Scientist: The target is a GIY-YIG domain-containing protein from Maricaulis: MLRWYKPVHLSKLRMTDVPDMPGVYVLLREPDDISSVLKIGPARSLRAMFERELAIPDKGRGLHPKAMMFAETWADAEEAQRLIVAYKRKHGRPPPMNSQY

The starting design is a nanobody: QVQLQESGGGLVQAGGSLRLSCTTSGFSSTTIAMSWFRQAPGEEREFVGEIFGFADDTRYADSVKGRFTISRDNAKNTFYLQMNSLKTEDTAVYYCARPVGFDPSTGGEDGYDPWGQGTQVTVSS

Backbone model:
């Protein structure tokens, strides 16, 4: 079972709070609302992905992620796919920033 | 503000079944995570099980694995603890608590906020 970190606000000051480890991540619109999912994806480095997401502050379409929630795993792609499939089953579509399927 | 209310406790014979409910209220967003704990008199509070994450992953304490099942009904803002094959050692006050996620800055312990008031389960032989 994945061990999910408490959401980390997307800020340069929080970079050291994000491990430099592979894992699965979720972008949230609201840090205090775990259901406010905008994106689910894999990361070979969670810290590098956190930095990448900081560099893209406005995705358009009113999609403004404020926090990243994540879990460490070496099976980053497999776990991310599992979570995306679960999201699609529950909501009928992928997360709004996951347009690839 | 989020409030949690447990219900469904009572007296049941060993080998029986009981379903507890944990109803959430006080906000508009859907809660996607809930943990269950129990505490017998004179003992420390014990983790029972948890449903958490974006695929509704569950985990259970070894003492209840295979007998207890956590589920939820988003339309009712309610989480359930189905307890089967009950034993006298399952007698306790059962609490639900909302997990807030792992935070390494606080020593690495998982946090829970808020907690319910608890419901008594008594299993007689």
């Amino acid at each position: 079972m994945l061990r999910w970190y408490k959401p980390v606000h997307l800020s340069k000051l929080r970079m050291t709070d994000v491990p430099d480890m592979p894992g699965v991540y979720v972008l949230l619109r609201e840090p205090d609302d775990i259901s406010s999912v905008l994106k689910i994806g894999p990361a070979r480095s969670l810290r590098a992905m956190f930095e990448r997401e900081l560099a893209i502050p406005d995705k358009g379409r009113g999609l403004h992620p404020k926090a990243m929630m994540f879990a460490e795993t070496w099976a980053d792609a497999e776990e991310a796919q599992r979570l995306i499939v679960a999201y699609k089953r529950k909501h009928g579509r992928p997360p709004p920033m996951n347009s690839q399927y | 503000q989020v409030q949690l209310q447990e219900s469904g406790g009572g007296l049941v014979q060993a080998g029986g079944s009981l379903r507890l409910s944990c109803t959430t209220s006080g906000f508009s967003s859907t809660t996607i995570a809930m943990s269950w704990f129990r505490q017998a008199p004179g003992e420390e509070r014990e983790f029972v099980g948890e449903i958490f994450g974006f695929a509704d992953d569950t985990r259970y304490a070894d003492s209840v694995k295979g007998r207890f099942t956590i589920s939820r009904d988003n339309a009712k803002n309610t989480f359930y603890l189905q307890m089967n094959s009950l034993k006298t050692e399952d007698t306790a006050v059962y609490y639900c608590a909302r997990p807030v996620g792992f935070d390494p800055s606080t020593g690495g312990e998982d946090g829970y906020d808020p907690w319910g008031q608890g419901t008594q389960v008594t299993v007689s032989s």

How does it sit?

Colleague: All structures and effects here come from computation, not experiment. Numbering runs sequentially along each chain, with no antibody scheme. In the binder's CDR2, Phe54 lies against a hydrophobic patch formed by target Trp4, Val26, Ile34, Val37 and Met69, while binder Asp56 and Asp57 form salt bridges with target Lys90 and Arg82. CDR1 touches target Ile34 and Ser35, and CDR3 runs along target Arg3 to Lys6. This is our first baseline.

Scientist: True or false: changing binder isoleucine 32 to leucine and alanine 55 to serine alters predicted binding very little.

Colleague: False; predicted binding deteriorates sharply, so the baseline stays. Binder Ile32 rests on target Ile34 and Ser35, and binder Ala55 grazes target Arg82, Leu83 and Ala86. The mutant cannot be placed reliably, so contacts don't explain the loss, and neither edit can be singled out.

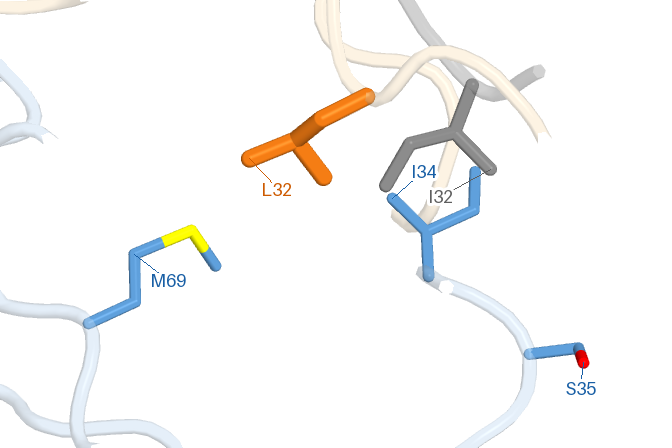
Isoleucine 32 to leucine, with the old side chain gray, the new one orange, and target Ile34, Ser35 and Met69 blue. Only one of the repeated predictions is pictured each time, with dashes for its possible hydrogen bonds; the text counts only contacts that most of the models share.

Scientist: Assuming the phenylalanine 102 to leucine mutant were built, would it beat the baseline?

Colleague: Probably not; it is predicted to fall short. In CDR3, Phe102 lies against target Arg3 and Tyr5 and makes backbone hydrogen bonds with target Trp4 and Lys6. The mutant has no dependable pose to show what leucine does instead.

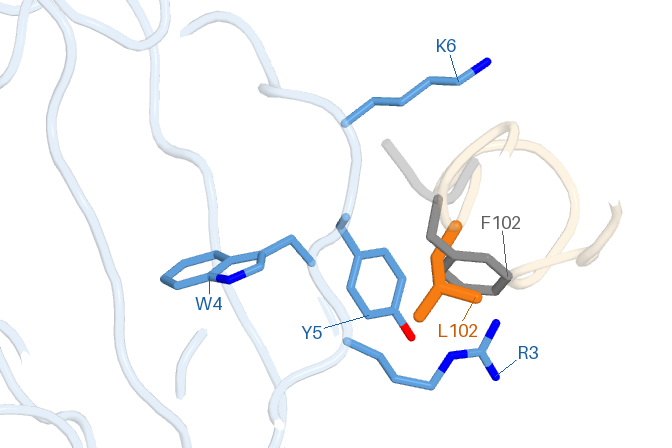
Phenylalanine 102 to leucine, beside target Arg3, Trp4, Tyr5 and Lys6.

Scientist: Is the glycine 53 to leucine mutant a stronger or weaker binder than the baseline?

Colleague: Stronger, by prediction, and it becomes the baseline. Gly53 in CDR2 only brushes target Trp4. With leucine the pose shifts, and its backbone hydrogen-bonds to target Lys90. Binder Ser29, Thr30 and Phe47 gain contacts with target Ile34, Asp32 and Met1 respectively, while binder Gly108 loses its bond to target Arg3. Replacing a flexible glycine may favor a loop shape that seats the nanobody better.

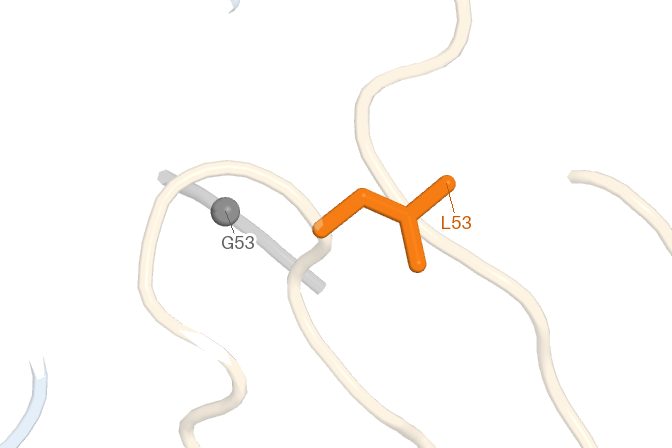
Glycine 53 to leucine, with the old binder laid onto the new pose.

Scientist: True or false: serine 105 to glutamate changes predicted binding very little.

Colleague: True, so serine stays. This CDR3 residue skims target Arg14 and Asp17, whereas glutamate lies against Arg14 and forms a salt bridge with it. The cost of shedding water from the charges may cancel their attraction.

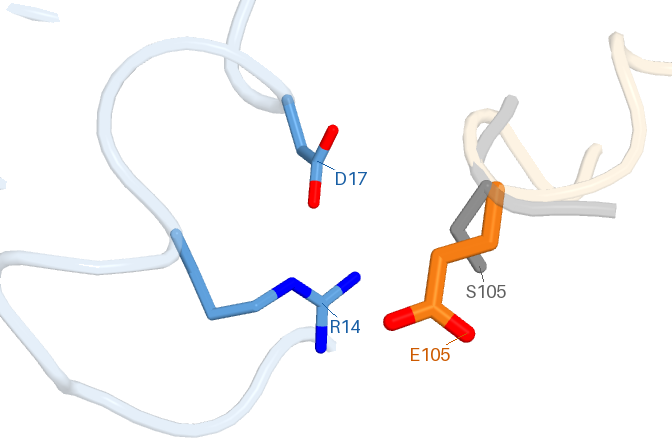
Serine 105 to glutamate, near target Arg14 and Asp17.

Scientist: Would a mutant changing arginine 59 to glutamate beat the baseline?

Colleague: Probably not; it is expected to bind more weakly. In CDR2, Arg59 now touches target Leu2 and Arg82 and pairs with target Glu79, despite sharing Arg82's charge. Glutamate reverses that, pairing with Arg82 but sitting near the negative Glu79. Binder Thr58 also loses its backbone bond to Arg82, so the reversal seems to trade one repulsion for another at the price of a hydrogen bond.

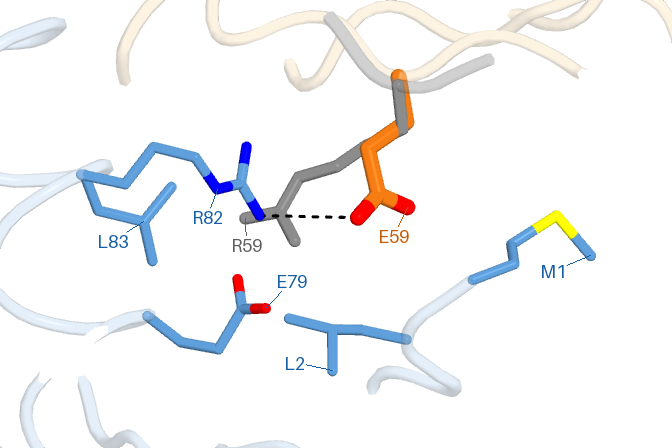
Arginine 59 to glutamate, with target Leu2, Glu79 and Arg82.

Scientist: Is the glutamate 50 to aspartate mutant stronger or weaker?

Colleague: Neither; it is modelled about on par, and glutamate stays. Glu50 in CDR2 lightly touches target Met1 and Leu2, and the shorter aspartate just reaches Met1. Binder Phe54 loses contact with target Ile34, at no evident cost.

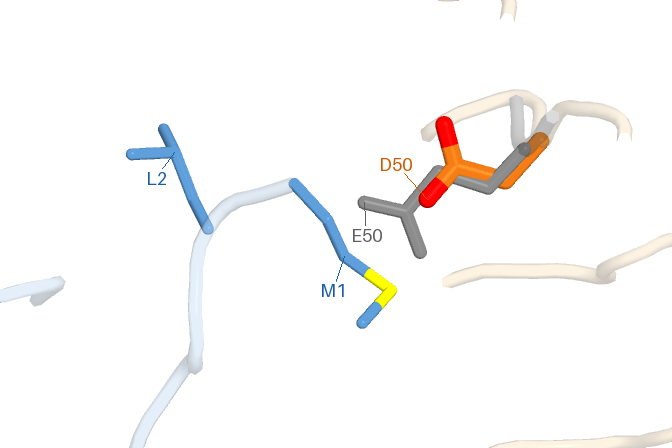
Glutamate 50 to aspartate, beside target Met1 and Leu2.

Scientist: True or false: leucine 53 to isoleucine makes little difference to computed binding.

Colleague: True, and leucine remains. Both residues bond to target Lys90 through the backbone, which may be why side-chain branching matters little. Binder Phe54 gains contact with target Ile40 without a clear benefit.

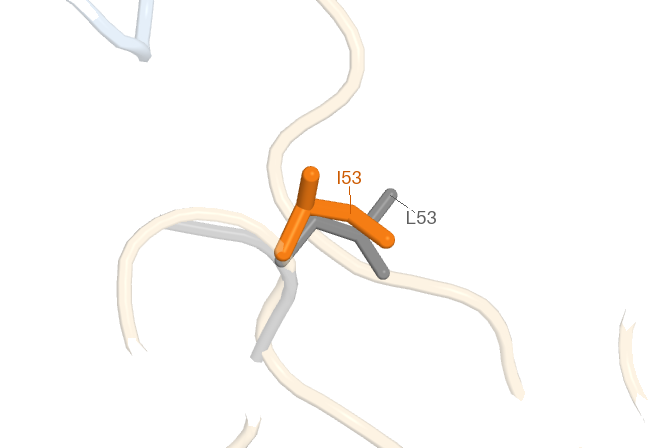
Leucine 53 to isoleucine, with no target residue close enough to draw.

Scientist: Suppose phenylalanine 102 to leucine were combined with serine 105 to glycine. Would that beat the baseline?

Colleague: Most likely, yes; predicted binding improves, and both edits carry forward. Binder Leu102 keeps phenylalanine's contacts with target Arg3 through Lys6. Binder Gly105 makes a backbone hydrogen bond with target Asp17, which serine only skimmed. Between them, Asp103 turns its contact with target Lys6 into a salt bridge, and binder Pro104 moves from target Tyr5 and Asp17 to Lys6 and Val8. Glycine may let CDR3 settle differently, but neither edit appears alone on this baseline, so the credit belongs to the pair.

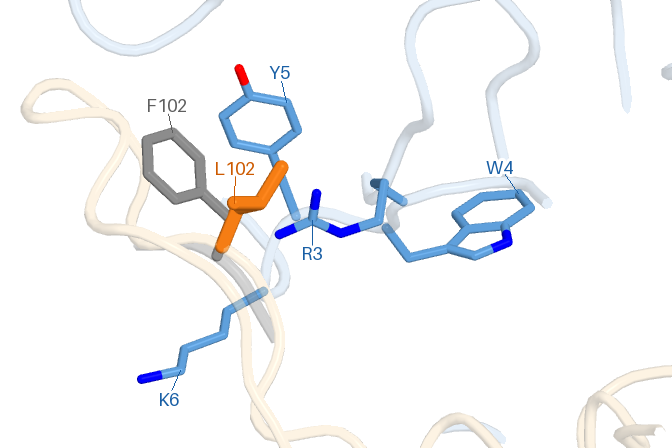
Phenylalanine 102 to leucine in the double mutant, along target Arg3, Trp4, Tyr5 and Lys6.

Scientist: Does proline 99 to tyrosine give a stronger or weaker binder?

Colleague: Stronger, as modelled, and this is the new baseline. Pro99 in CDR3 has no lasting contact with the target. Tyrosine lies against target Trp4 and hydrogen-bonds to its backbone. Offering both a ring and a polar group apparently outweighs losing the salt bridge from binder Asp110 to target Arg3 and the contact from binder Asp57 to target Ala86.

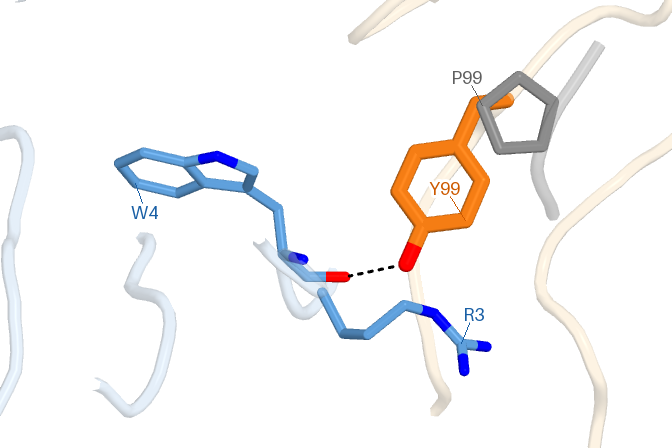
Proline 99 to tyrosine, beside target Arg3 and Trp4.

Scientist: True or false: alanine 55 to methionine hardly changes predicted binding.

Colleague: False; it is predicted to deteriorate. Ala55 in CDR2 sits against target Ala86 and Tyr87 on a helix. Methionine touches target Leu83 and Ala86 instead, while binder Phe54 loses target Val26 and Leu83, and binder Asp57 stops packing against target Arg82. The longer side chain probably crowds its neighbors out of position.

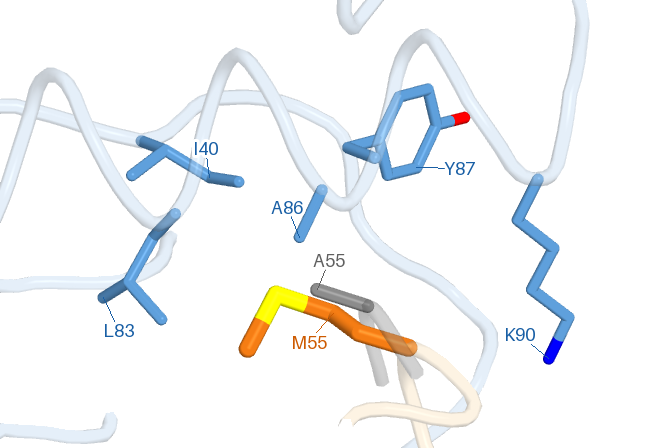
Alanine 55 to methionine, with target Leu83, Ala86 and Tyr87.

Scientist: If a mutant carried threonine 58 to glutamine and tyrosine 99 to glutamine, would it beat the baseline?

Colleague: Probably not; they are predicted to be even, so neither edit is kept. Binder Gln58 retains the backbone bond to target Arg82. Binder Gln99 still bonds to target Trp4's backbone but lacks tyrosine's packing. Changes elsewhere may compensate: binder Phe54 reaches target Val37, and binder Asp56 trades its salt bridge with target Lys90 for backbone bonds to target Ala86 and Arg89.

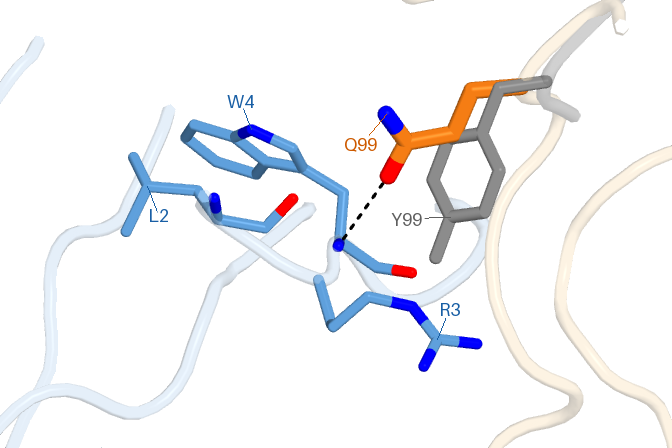
Tyrosine 99 to glutamine, near target Leu2, Arg3 and Trp4.

Scientist: Is the tyrosine 99 to arginine mutant stronger or weaker?

Colleague: Weaker, by prediction. Arginine still lies against target Trp4, but its hydrogen bond goes to target Leu2's backbone. Binder Ile32 loses target Ile34 and binder Arg59 loses Leu2, though binder Asp57 regains target Ala86. Since tyrosine and glutamine both bond to Trp4's backbone, that bond may matter more than the packing.

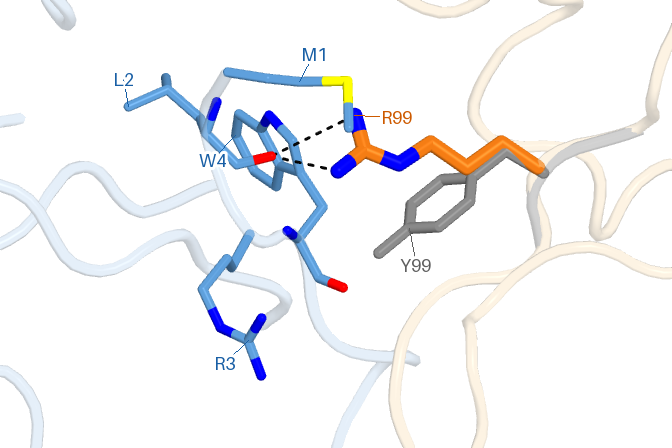
Tyrosine 99 to arginine, along target Met1, Leu2, Arg3 and Trp4.

Scientist: True or false: aspartate 56 to leucine leaves modelled binding much the same.

Colleague: True, so aspartate stays. Leucine gives up this CDR2 position's salt bridge with target Lys90, but rests against target Arg89 and Lys90 and makes backbone bonds to target Ala86 and Arg89. Arginine and lysine have long carbon stems that can suit a hydrophobic partner, which may balance the exchange.

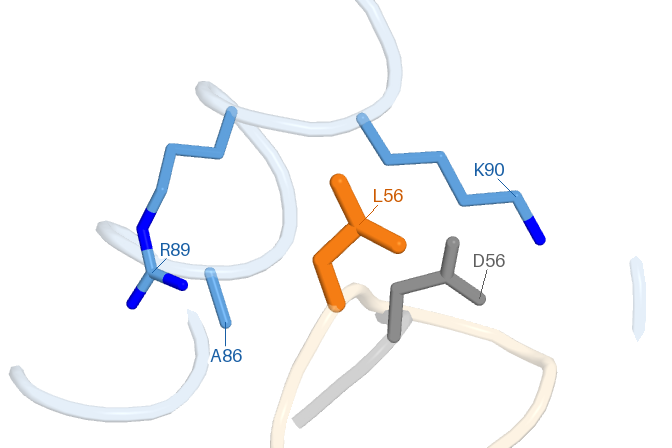
Aspartate 56 to leucine, beside target Ala86, Arg89 and Lys90.

Scientist: Would isoleucine 32 to leucine together with arginine 59 to leucine beat the baseline?

Colleague: Probably not; the mutant is expected to fall short. In CDR1, Leu32 keeps target Ile34 and Met69 but loses Trp4. Binder Leu59 touches only target Met1, giving up target Leu2, Arg82 and the Glu79 salt bridge. Binder Asp57 and Thr58 each lose a contact with Arg82, though binder Phe54 gains target Val37. Either edit could be responsible, but both replacements of Arg59 lose the Glu79 pairing and the Thr58 bond.

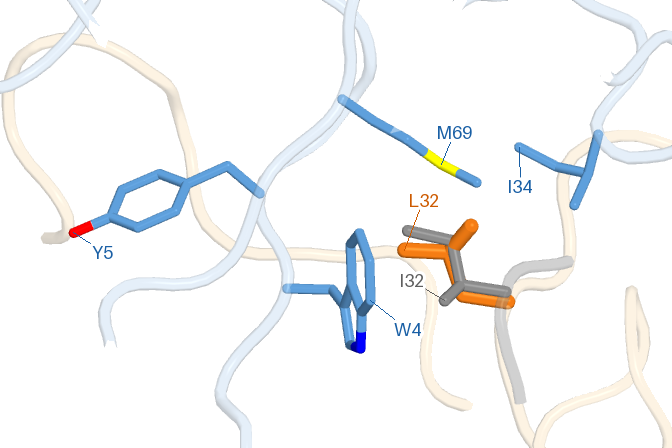
Isoleucine 32 to leucine, with target Trp4, Tyr5, Ile34 and Met69.

Scientist: Is the phenylalanine 52 to leucine mutant stronger or weaker than the baseline?

Colleague: Stronger, as computed, and it takes over as the baseline. Phe52 in CDR2 touches target Trp4, while leucine touches both Trp4 and target Leu83. Binder Phe54 leaves Leu83 and gains target Val37 and Ile40, and binder Asp57 loses its packing against target Arg82. The smaller residue may let Phe54 settle further into the hydrophobic patch.

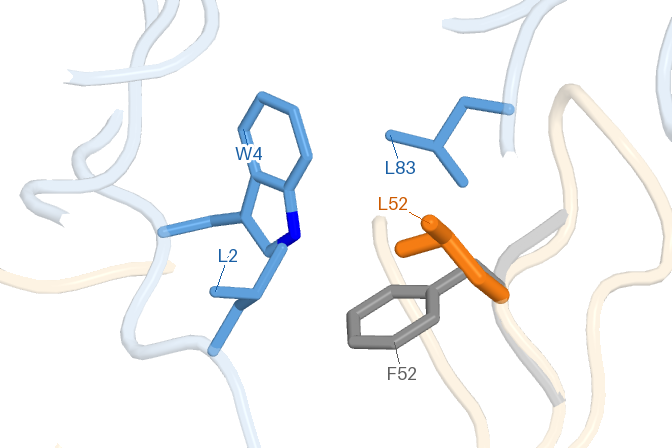
Phenylalanine 52 to leucine, near target Leu2, Trp4 and Leu83.

Scientist: True or false: glycine 105 to alanine changes expected binding very little.

Colleague: True, and glycine stays. Alanine merely grazes target Asp17, losing the backbone bond, and binder Asp103 loses its salt bridge with target Lys6. Binder Pro104 regains target Tyr5. Neither lost interaction seems essential.

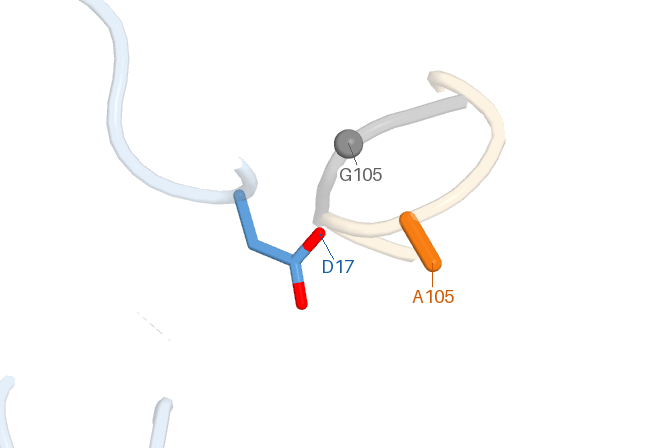
Glycine 105 to alanine, beside target Asp17.

Scientist: Which design ranks best overall?

Colleague: The one combining phenylalanine 52 to leucine, glycine 53 to leucine, proline 99 to tyrosine, phenylalanine 102 to leucine and serine 105 to glycine. It is predicted to bind far better than the start, with a confidently modelled interface: QVQLQESGGGLVQAGGSLRLSCTTSGFSSTTIAMSWFRQAPGEEREFVGEILLFADDTRYADSVKGRFTISRDNAKNTFYLQMNSLKTEDTAVYYCARYVGLDPGTGGEDGYDPWGQGTQVTVSS

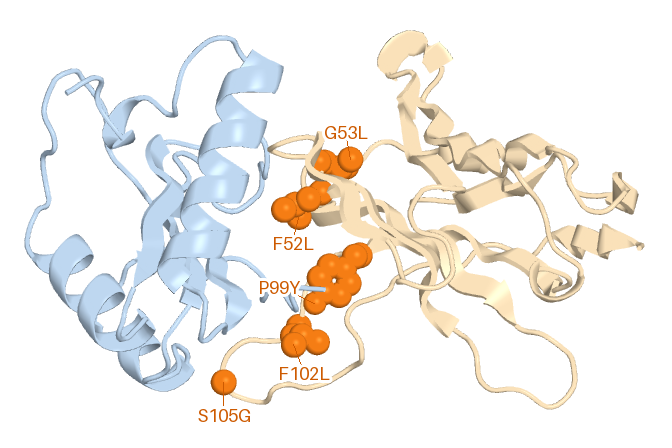
The final complex, with the target pale blue, the binder pale orange, and side chains that differ from the start as orange spheres.

Scientist: So what does this target want from a binder?

Colleague: The predictions favor a hydrophobic center around target Trp4 and the neighboring patch, built from binder Ile32, Leu52 and the aromatic Phe54, with binder position 99 hydrogen-bonding to Trp4's backbone, as tyrosine does. Facing the target's helix, they favor leucine or isoleucine at binder position 53, a small residue at 55, and Asp57 and Arg59 paired with target Arg82 and Glu79. In CDR3, they favor Leu102 bonding through its backbone to target Trp4 and Lys6, accompanied by glycine or alanine at binder position 105.

Binder positions 50 and 56 tolerate the replacements tried, and an extra salt bridge need not help. The predictions argue against glycine at binder position 53, bulk at 55, a reversed charge at 59, and proline or arginine at 99.